Researcher: The target is a DksA C4-type domain-containing protein from Actinomycetota: MDDPFDHIRARFSRLYEPYISIGKGWYPLLLELDAELTTIDPDLRYAQIKEKWGELRVYTTSDIDVVRAAIHRAEAKSRITCESCGAAGSMCKRGSWYRTLCESCAAESNYVPHQAR

The starting minibinder is: QESIAQRFIRLAEDDPERALAFLRAPRDPEHLDEEGREELAVIMNYLRQRGYPGIAEQVIRYYFL

In silico complex, binder last:
């Protein structure tokens, strides 16, 4: 594994595969969220961590409102953070694929800006 | 293999009607083991996070009360 998530993978419930497949631009987002969740609920286990429709998605075993709020904030931040490089970004589209990217990273991968209606 | 909660989330992301049909399958809530309760918690958290808190509360009352 070439990412900094060994400790996050160790916090997955044994019922779920600990796949974490997000771009480097979101690494600080996930690390900051995990540190925050560790403080709020040290017994929390992860079930899924992924990109979906250009957003960070995190699902856990915890039913604590403060945990849910922290996850929502990280999701909101992911919608304006380039998944590739971490610069300010926005929703982009390539065919049926959606990602949050800055202009430079979007151009490199043939994504174009997309306005949700 | 894909867990019950992973299957539910995948179905709900693609087709909410299939995910709801999955939840309607007969279950005996008094015989849920620790793994089954954990999977149900993940499903309920998904529903709450995606904006379906009323449905999540109804499912909890149906299976645990």
């Amino acid at each position: 594994m070439d990412d900094p998530f060994d400790h996050i993978r160790a916090r997955f419930s044994r019922l779920y595969e600990p796949y974490i497949s997000i771009g480097k631009g979101w690494y600080p987002l996930l690390l900051e969220l995990d540190a925050e969740l560790t403080t709020i609920d040290p017994d929390l286990r992860y079930a899924q961590i992924k990109e979906k429709w250009g957003e960070l998605r995190v699902y856990t075993t915890s039913d604590i409102d403060v945990v849910r709020a922290a996850i929502h904030r990280a999701e909101a931040k992911s919608r304006i953070t380039c998944e590739s490089c971490g610069a300010a970004g926005s929703m982009c589209k390539r065919g049926s694929w959606y990602r949050t990217l800055c202009e430079s990273c979007a151009a490199e991968s043939n994504y174009v800006p997309h306005q949700a209606r | 293999q894909e867990s019950i909660a992973q299957r539910f989330i995948r179905l709900a992301e693609d087709d909410p009607e299939r995910a709801l049909a999955f939840l309607r399958a007969p279950r005996d809530p008094e015989h849920l083991d620790e793994e089954g309760r954990e999977e149900l918690a993940v499903i309920m958290n998904y529903l709450r996070q995606r904006g379906y808190p009323g449905i999540a509360e109804q499912v909890i009352r149906y299976y645990f009360l």

Every structure and binding outcome here is a computational prediction rather than a measurement.

What does Ser3Tyr do to the binder?

Modeller: Ser3, in a loop, rests against target Tyr16. The substitution is computed to be unfavorable. No reliable binding pose emerges, perhaps because the ring is too bulky here.

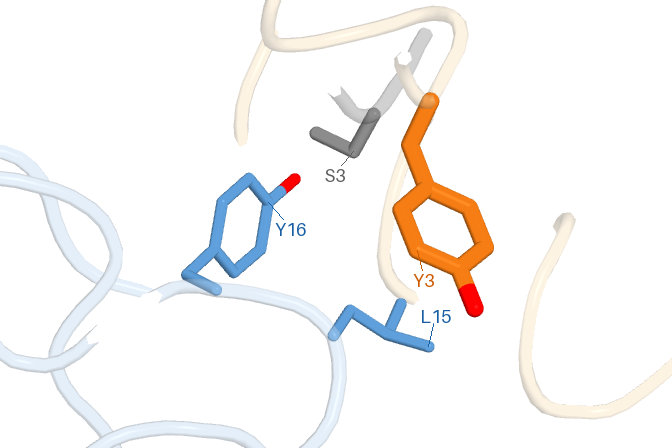
Ser3Tyr near target Leu15 and Tyr16, with the old side chain gray, the new one orange and target residues blue. Here and below, any dashes link polar atoms that lie close in one sampled model; the text counts only contacts that most of the models share.

Researcher: What about Glu13Gln+Val42Glu?

Modeller: Glu13, on helix 1, forms salt bridges with target Lys50 and Lys52. Val42, on helix 3, contacts target Tyr16, Ala47 and Thr61. The pair is computed to be unfavorable, with an uncertain pose. Losing the bridges or putting charge into a largely nonpolar patch could each explain it.

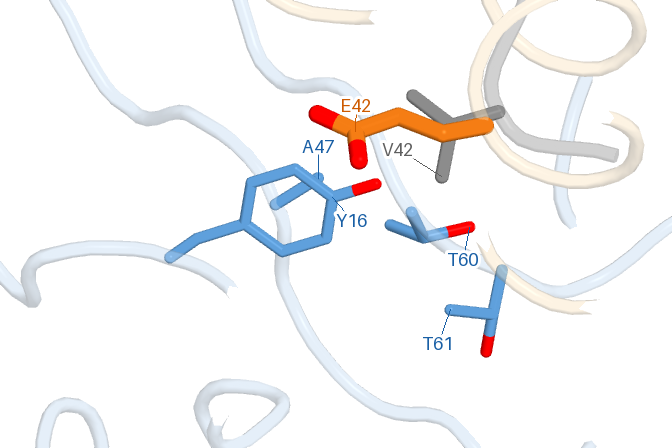
Val42Glu overlaid on the earlier pose, near target Tyr16, Ala47 and Thr61.

Researcher: And Glu38Ser+Tyr46Lys?

Modeller: Both lie on helix 3, where Glu38 hydrogen-bonds to target Ser13 and touches Leu15 and Thr61, while Tyr46 meets target Tyr59. The prediction is unfavorable, and the placement unreliable. Serine may fall short, and lysine gives up aromatic packing.

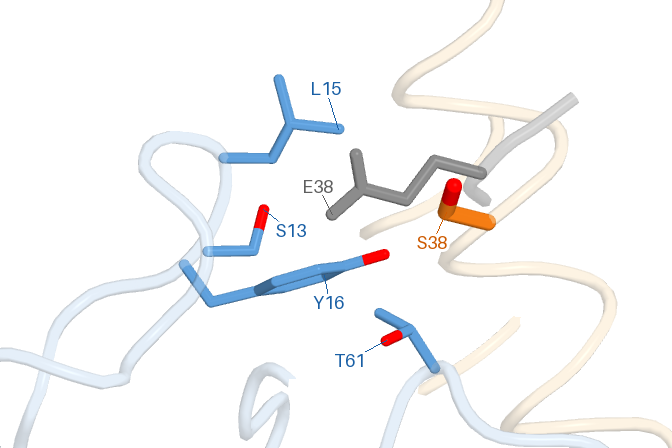
Glu38Ser overlaid on the earlier pose, near target Ser13, Leu15 and Thr61.

Researcher: How does Ser3Asp fare?

Modeller: It replaces the serine beside target Tyr16 and is computed to be unfavorable. No dependable pose results; a charge may suit this hydrophobic spot poorly.

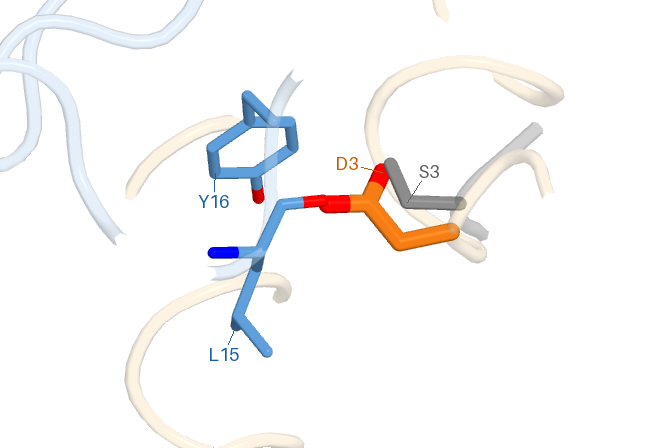
Ser3Asp overlaid on the earlier pose, near target Leu15 and Tyr16.

Researcher: What happens with Ala5Lys+Glu13Gln+Glu39Lys+Arg50Tyr?

Modeller: Ala5 touches target Tyr16, and Glu13 pairs with the target's two lysines. Glu39 contacts target Leu15 and hydrogen-bonds to Tyr16. Arg50 bridges to target Glu75, though it lies against the like-charged Arg57. This set comes out unfavorable, without a trustworthy pose. Several polar pairings are disturbed together, so no single cause stands out.

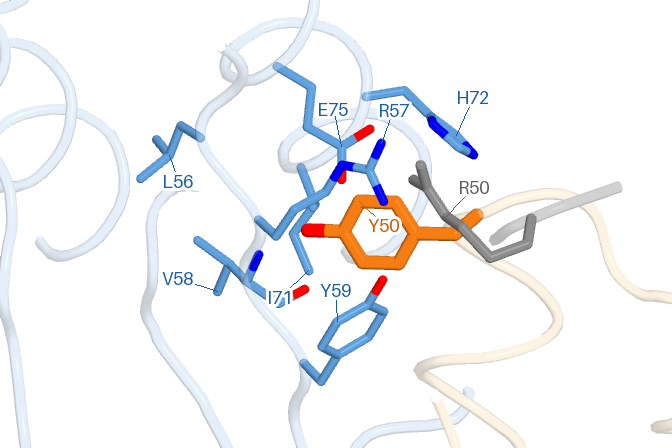
Arg50Tyr overlaid on the earlier pose, near target Arg57, Tyr59 and Glu75.

Researcher: And Ser3Pro?

Modeller: Again the serine against target Tyr16 is replaced. This is computed to be favorable and becomes the best design so far. Pro3 touches both Leu15 and Tyr16 on the target, although binder Ala5 loses its packing there. A compact, nonpolar ring plausibly fits where tyrosine and aspartate do not.

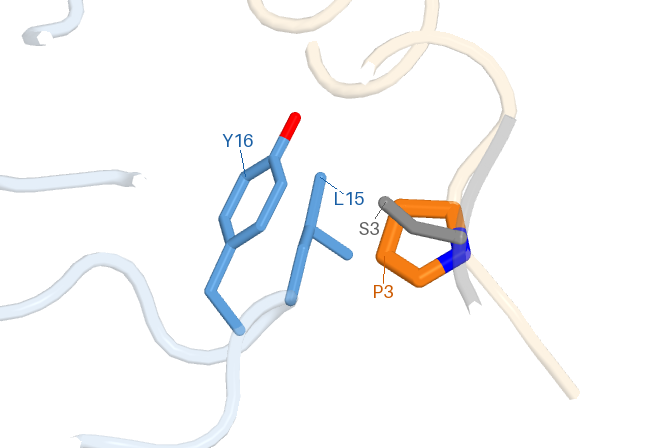
Ser3Pro near target Leu15 and Tyr16.

Researcher: With Pro3 kept, what does Gln6Glu+Glu39Gln+Val42Ile+Arg48Lys do?

Modeller: Gln6 and Glu39 contact target Tyr16, Val42 meets target Ala47 and Thr61, and Arg48 bridges to target Asp63 beside Arg68. The combination is computed to be strongly unfavorable. The pose is unresolved, and although charges shift around Tyr16, the blame cannot be assigned.

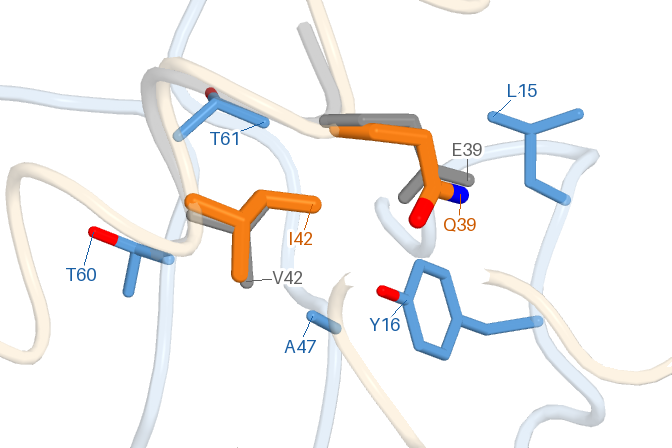
Val42Ile and Glu39Gln near target Leu15, Tyr16, Ala47 and Thr61.

Researcher: What about Glu35Asp+Val42Ile?

Modeller: Glu35, on helix 3, leans on target Leu15, and Val42 on target Ala47 and Thr61. The computed outcome is favorable, so both are kept. Asp35 retains its contact and adds a salt bridge to target Arg14, while the larger Ile42 also reaches target Tyr16. Either could supply the gain.

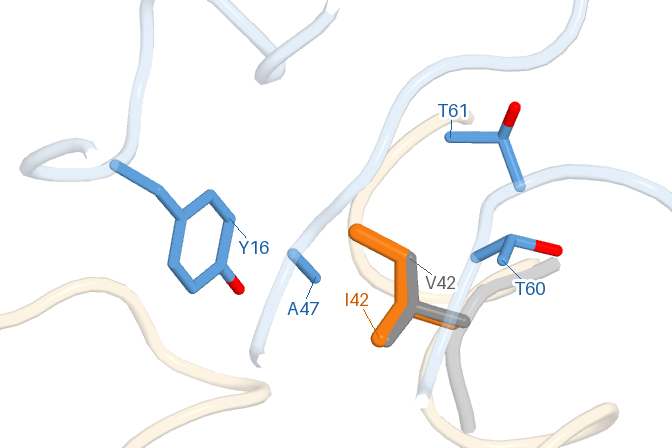
Val42Ile near target Tyr16, Ala47 and Thr61.

Researcher: And Tyr46Phe?

Modeller: Tyr46 lies against target Tyr59. Removing its hydroxyl is computed to be neutral and is not retained. Phe46 keeps that contact, suggesting the hydroxyl is dispensable. Binder Glu13 gains bonds to target Arg57 and Tyr59, with no net benefit.

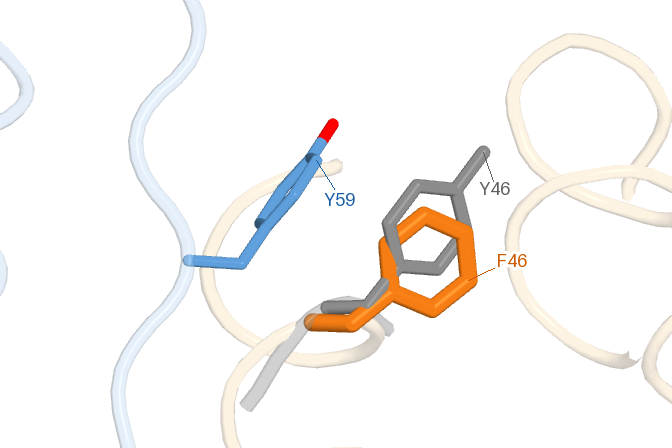
Tyr46Phe beside target Tyr59.

Researcher: How about Glu13Asp+Glu38Gln+Glu39Asp+Tyr46Phe?

Modeller: The three glutamates engage the target's lysine pair, Ser13 and Tyr16, respectively, and Tyr46 its Tyr59. The prediction is strongly unfavorable, with no credible pose. Since Phe46 alone is tolerated, shortening or neutralizing the acids is the likelier cause.

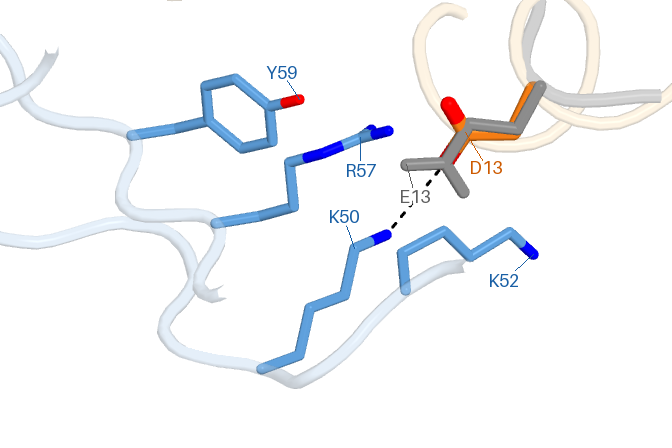
Glu13Asp near target Lys50, Lys52, Arg57 and Tyr59.

Researcher: What does Gln49Gly do?

Modeller: Gln49, on helix 3, hydrogen-bonds to the backbone of target Val58 and nestles against Tyr59, Arg68 and Ile71. The substitution is computed to be strongly unfavorable. Gly49 makes only a backbone hydrogen bond to target His72. The glutamine probably serves as an anchor, and glycine may also loosen the helix.

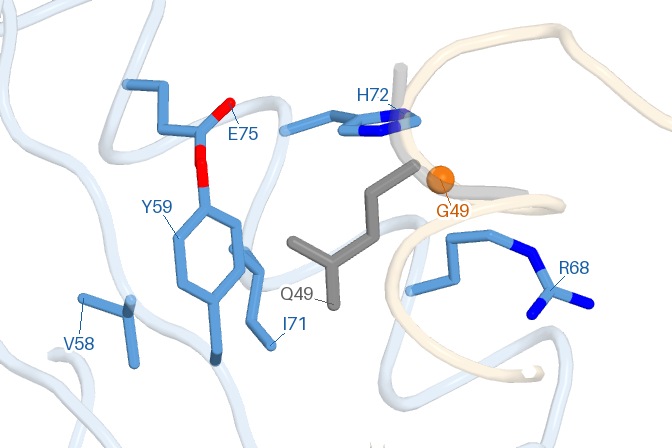
Gln49Gly near target Val58, Tyr59, Arg68, Ile71 and His72.

Researcher: And Glu13Asp+Tyr46Met+Arg48Leu+Arg50Tyr?

Modeller: Glu13 pairs with the target's lysines and Tyr46 with its Tyr59. Arg48 and Arg50 lie against target Arg68 and Arg57, with Arg50 also bridging to Glu75. This variant is computed to be highly unfavorable, and its placement is uncertain. Any relief from charge repulsion may be outweighed by lost bridges or aromatic packing.

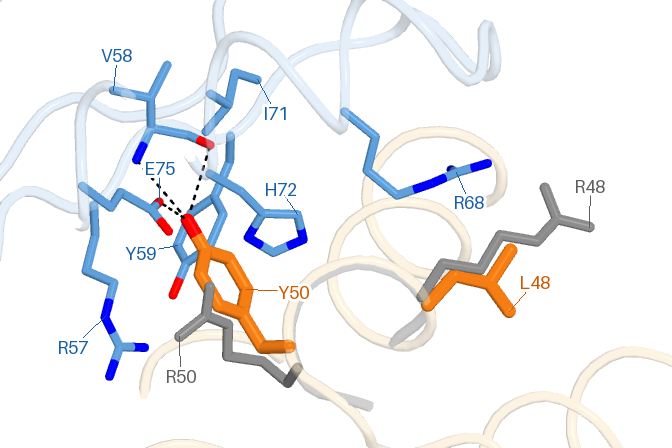
Arg50Tyr and Arg48Leu near target Arg57, Arg68 and Glu75.

Researcher: What about Glu30Ala+Glu39Asn?

Modeller: Glu30 sits in a loop without lasting target contact; Glu39 touches target Leu15 and hydrogen-bonds to Tyr16. The result is computed to be unfavorable. Asn39 keeps the hydrogen bond but loses the leucine contact, which may matter, though Ala30 could act indirectly.

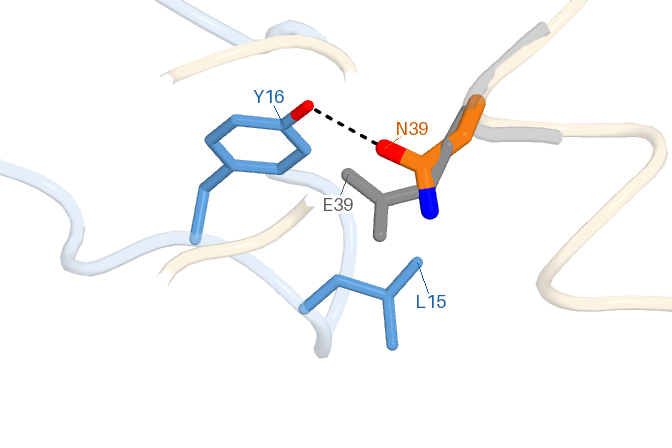
Glu39Asn near target Leu15 and Tyr16.

Researcher: And Ala5Ser+Glu39Asn+Asn45Ala+Tyr52Phe?

Modeller: Ala5 grazes target Tyr16, and Glu39 contacts both it and Leu15. Asn45 hydrogen-bonds to the target backbone from Thr60 to Ser62, while Tyr52 makes no persistent contact. Together they are computed to be favorable, giving a new best design so far. Ser5 now hydrogen-bonds to target Tyr16, Asn39 only brushes Leu15, and Ala45 rests on Asp63. Serine may take over the role of Glu39, but no substitution is isolated.

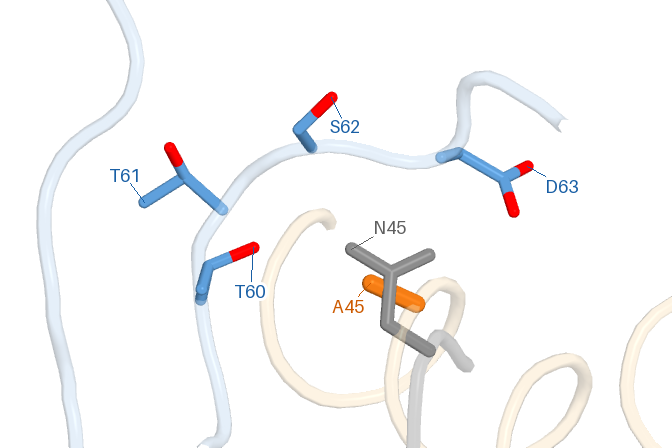
Asn45Ala near target Thr60, Thr61, Ser62 and Asp63.

Researcher: What does Tyr46Phe+Pro53Gly add?

Modeller: Tyr46 still meets target Tyr59, and Pro53, on helix 4, is off the interface. The computed effect is neutral, so neither is kept. Phe46 again preserves the ring contact.

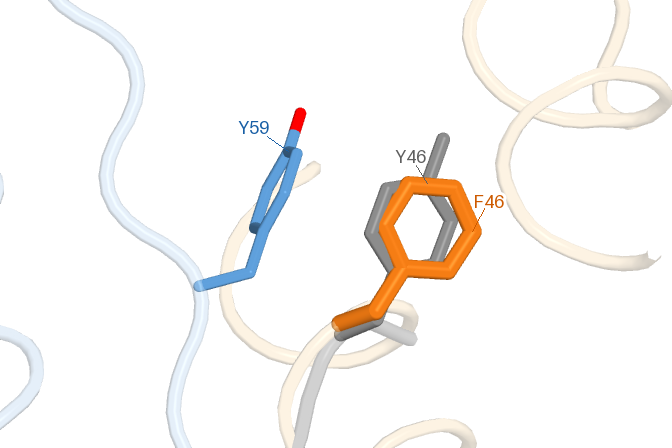
Tyr46Phe next to target Tyr59.

Researcher: How does Glu38Gln+Gln49His fare?

Modeller: Glu38 hydrogen-bonds to target Ser13, and Gln49 to the backbone of target Val58. The pair is computed to be strongly unfavorable, leaving no reliable pose. Histidine may not reproduce the glutamine's fit, and losing the acid may also hurt.

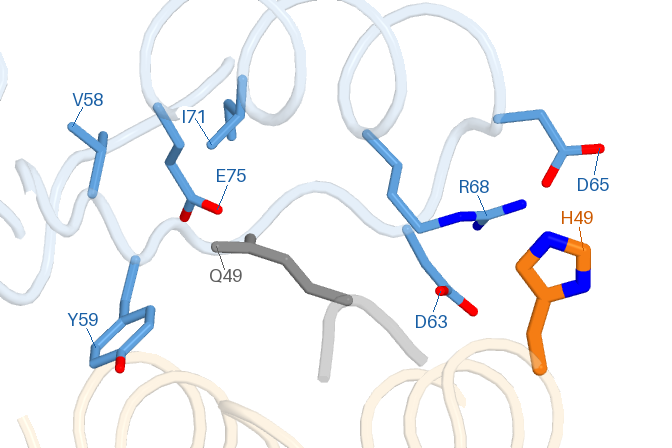
Gln49His overlaid on the earlier pose, near target Val58, Tyr59, Arg68 and Ile71.

Researcher: And Pro26Val+Gly36Ala?

Modeller: Neither Pro26, on helix 2, nor Gly36, on helix 3, touches the target consistently. The variant is computed to be strongly favorable and is carried forward. The new residues also stay off the interface, and binder Arg48 regains contact with target Arg68, which hardly explains the gain. Replacing two helix-disrupting residues may steady the fold.

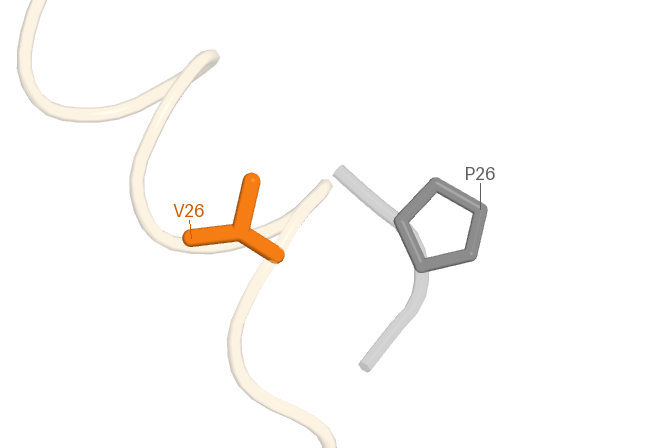
Pro26Val, with the old binder overlaid on the new pose and no target residue close enough to draw.

Researcher: What about Gln6His+Glu34Ala?

Modeller: Gln6 lies against target Tyr16 and bonds to it through the backbone, while Glu34 forms a salt bridge with target Arg14. The prediction is unfavorable. His6 keeps both interactions but Ala34 loses the bridge, making that the likelier cause.

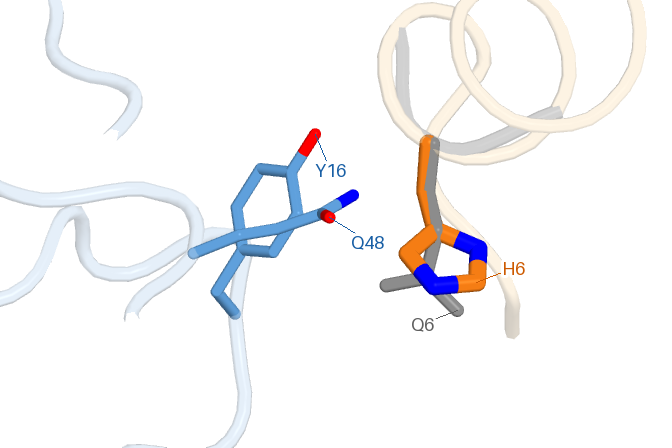
Gln6His near target Tyr16 and Gln48.

Researcher: Which design is best overall?

Modeller: It carries Ser3Pro+Ala5Ser+Pro26Val+Glu35Asp+Gly36Ala+Glu39Asn+Val42Ile+Asn45Ala+Tyr52Phe. It has a confidently modelled interface and is predicted to bind far better than the start: QEPISQRFIRLAEDDPERALAFLRAVRDPEHLDEDARENLAIIMAYLRQRGFPGIAEQVIRYYFL

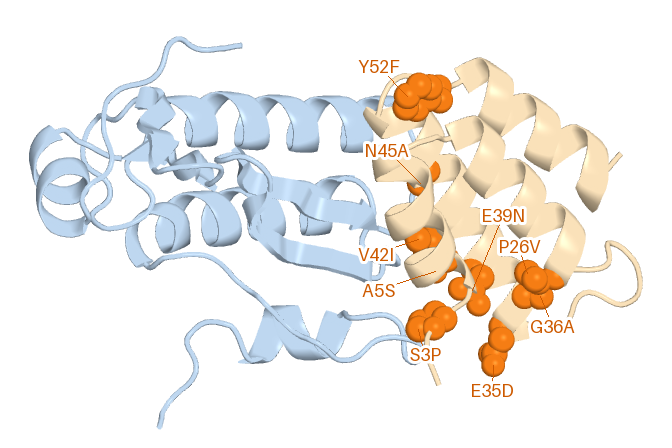
The final complex, with the target pale blue, the binder pale orange and side chains that differ from the start as orange spheres.

Researcher: What does this target want from a binder?

Modeller: Around target Leu15 and Tyr16, the predictions favor compact nonpolar packing from binder Pro3 and Ile42, with hydrogen bonds from Ser5 and Gln6. They favor acids at binder positions 34, 35 and 38 facing target Arg14, and Glu13 facing target Lys50 and Lys52.

Target Tyr59 is covered by binder Ile9, an aromatic ring at 46 and Gln49, whose side chain has the clearest individual support. Binder Arg48 and Arg50 pair with target Asp63 and Glu75. Away from the interface, helix-friendly residues at 26 and 36 appear helpful together.

The predictions argue against tyrosine or aspartate at binder position 3 and glycine at 49. Shortening or neutralizing Glu13 and Glu38, or replacing the two arginines, also looks risky, though that evidence comes only from combined substitutions.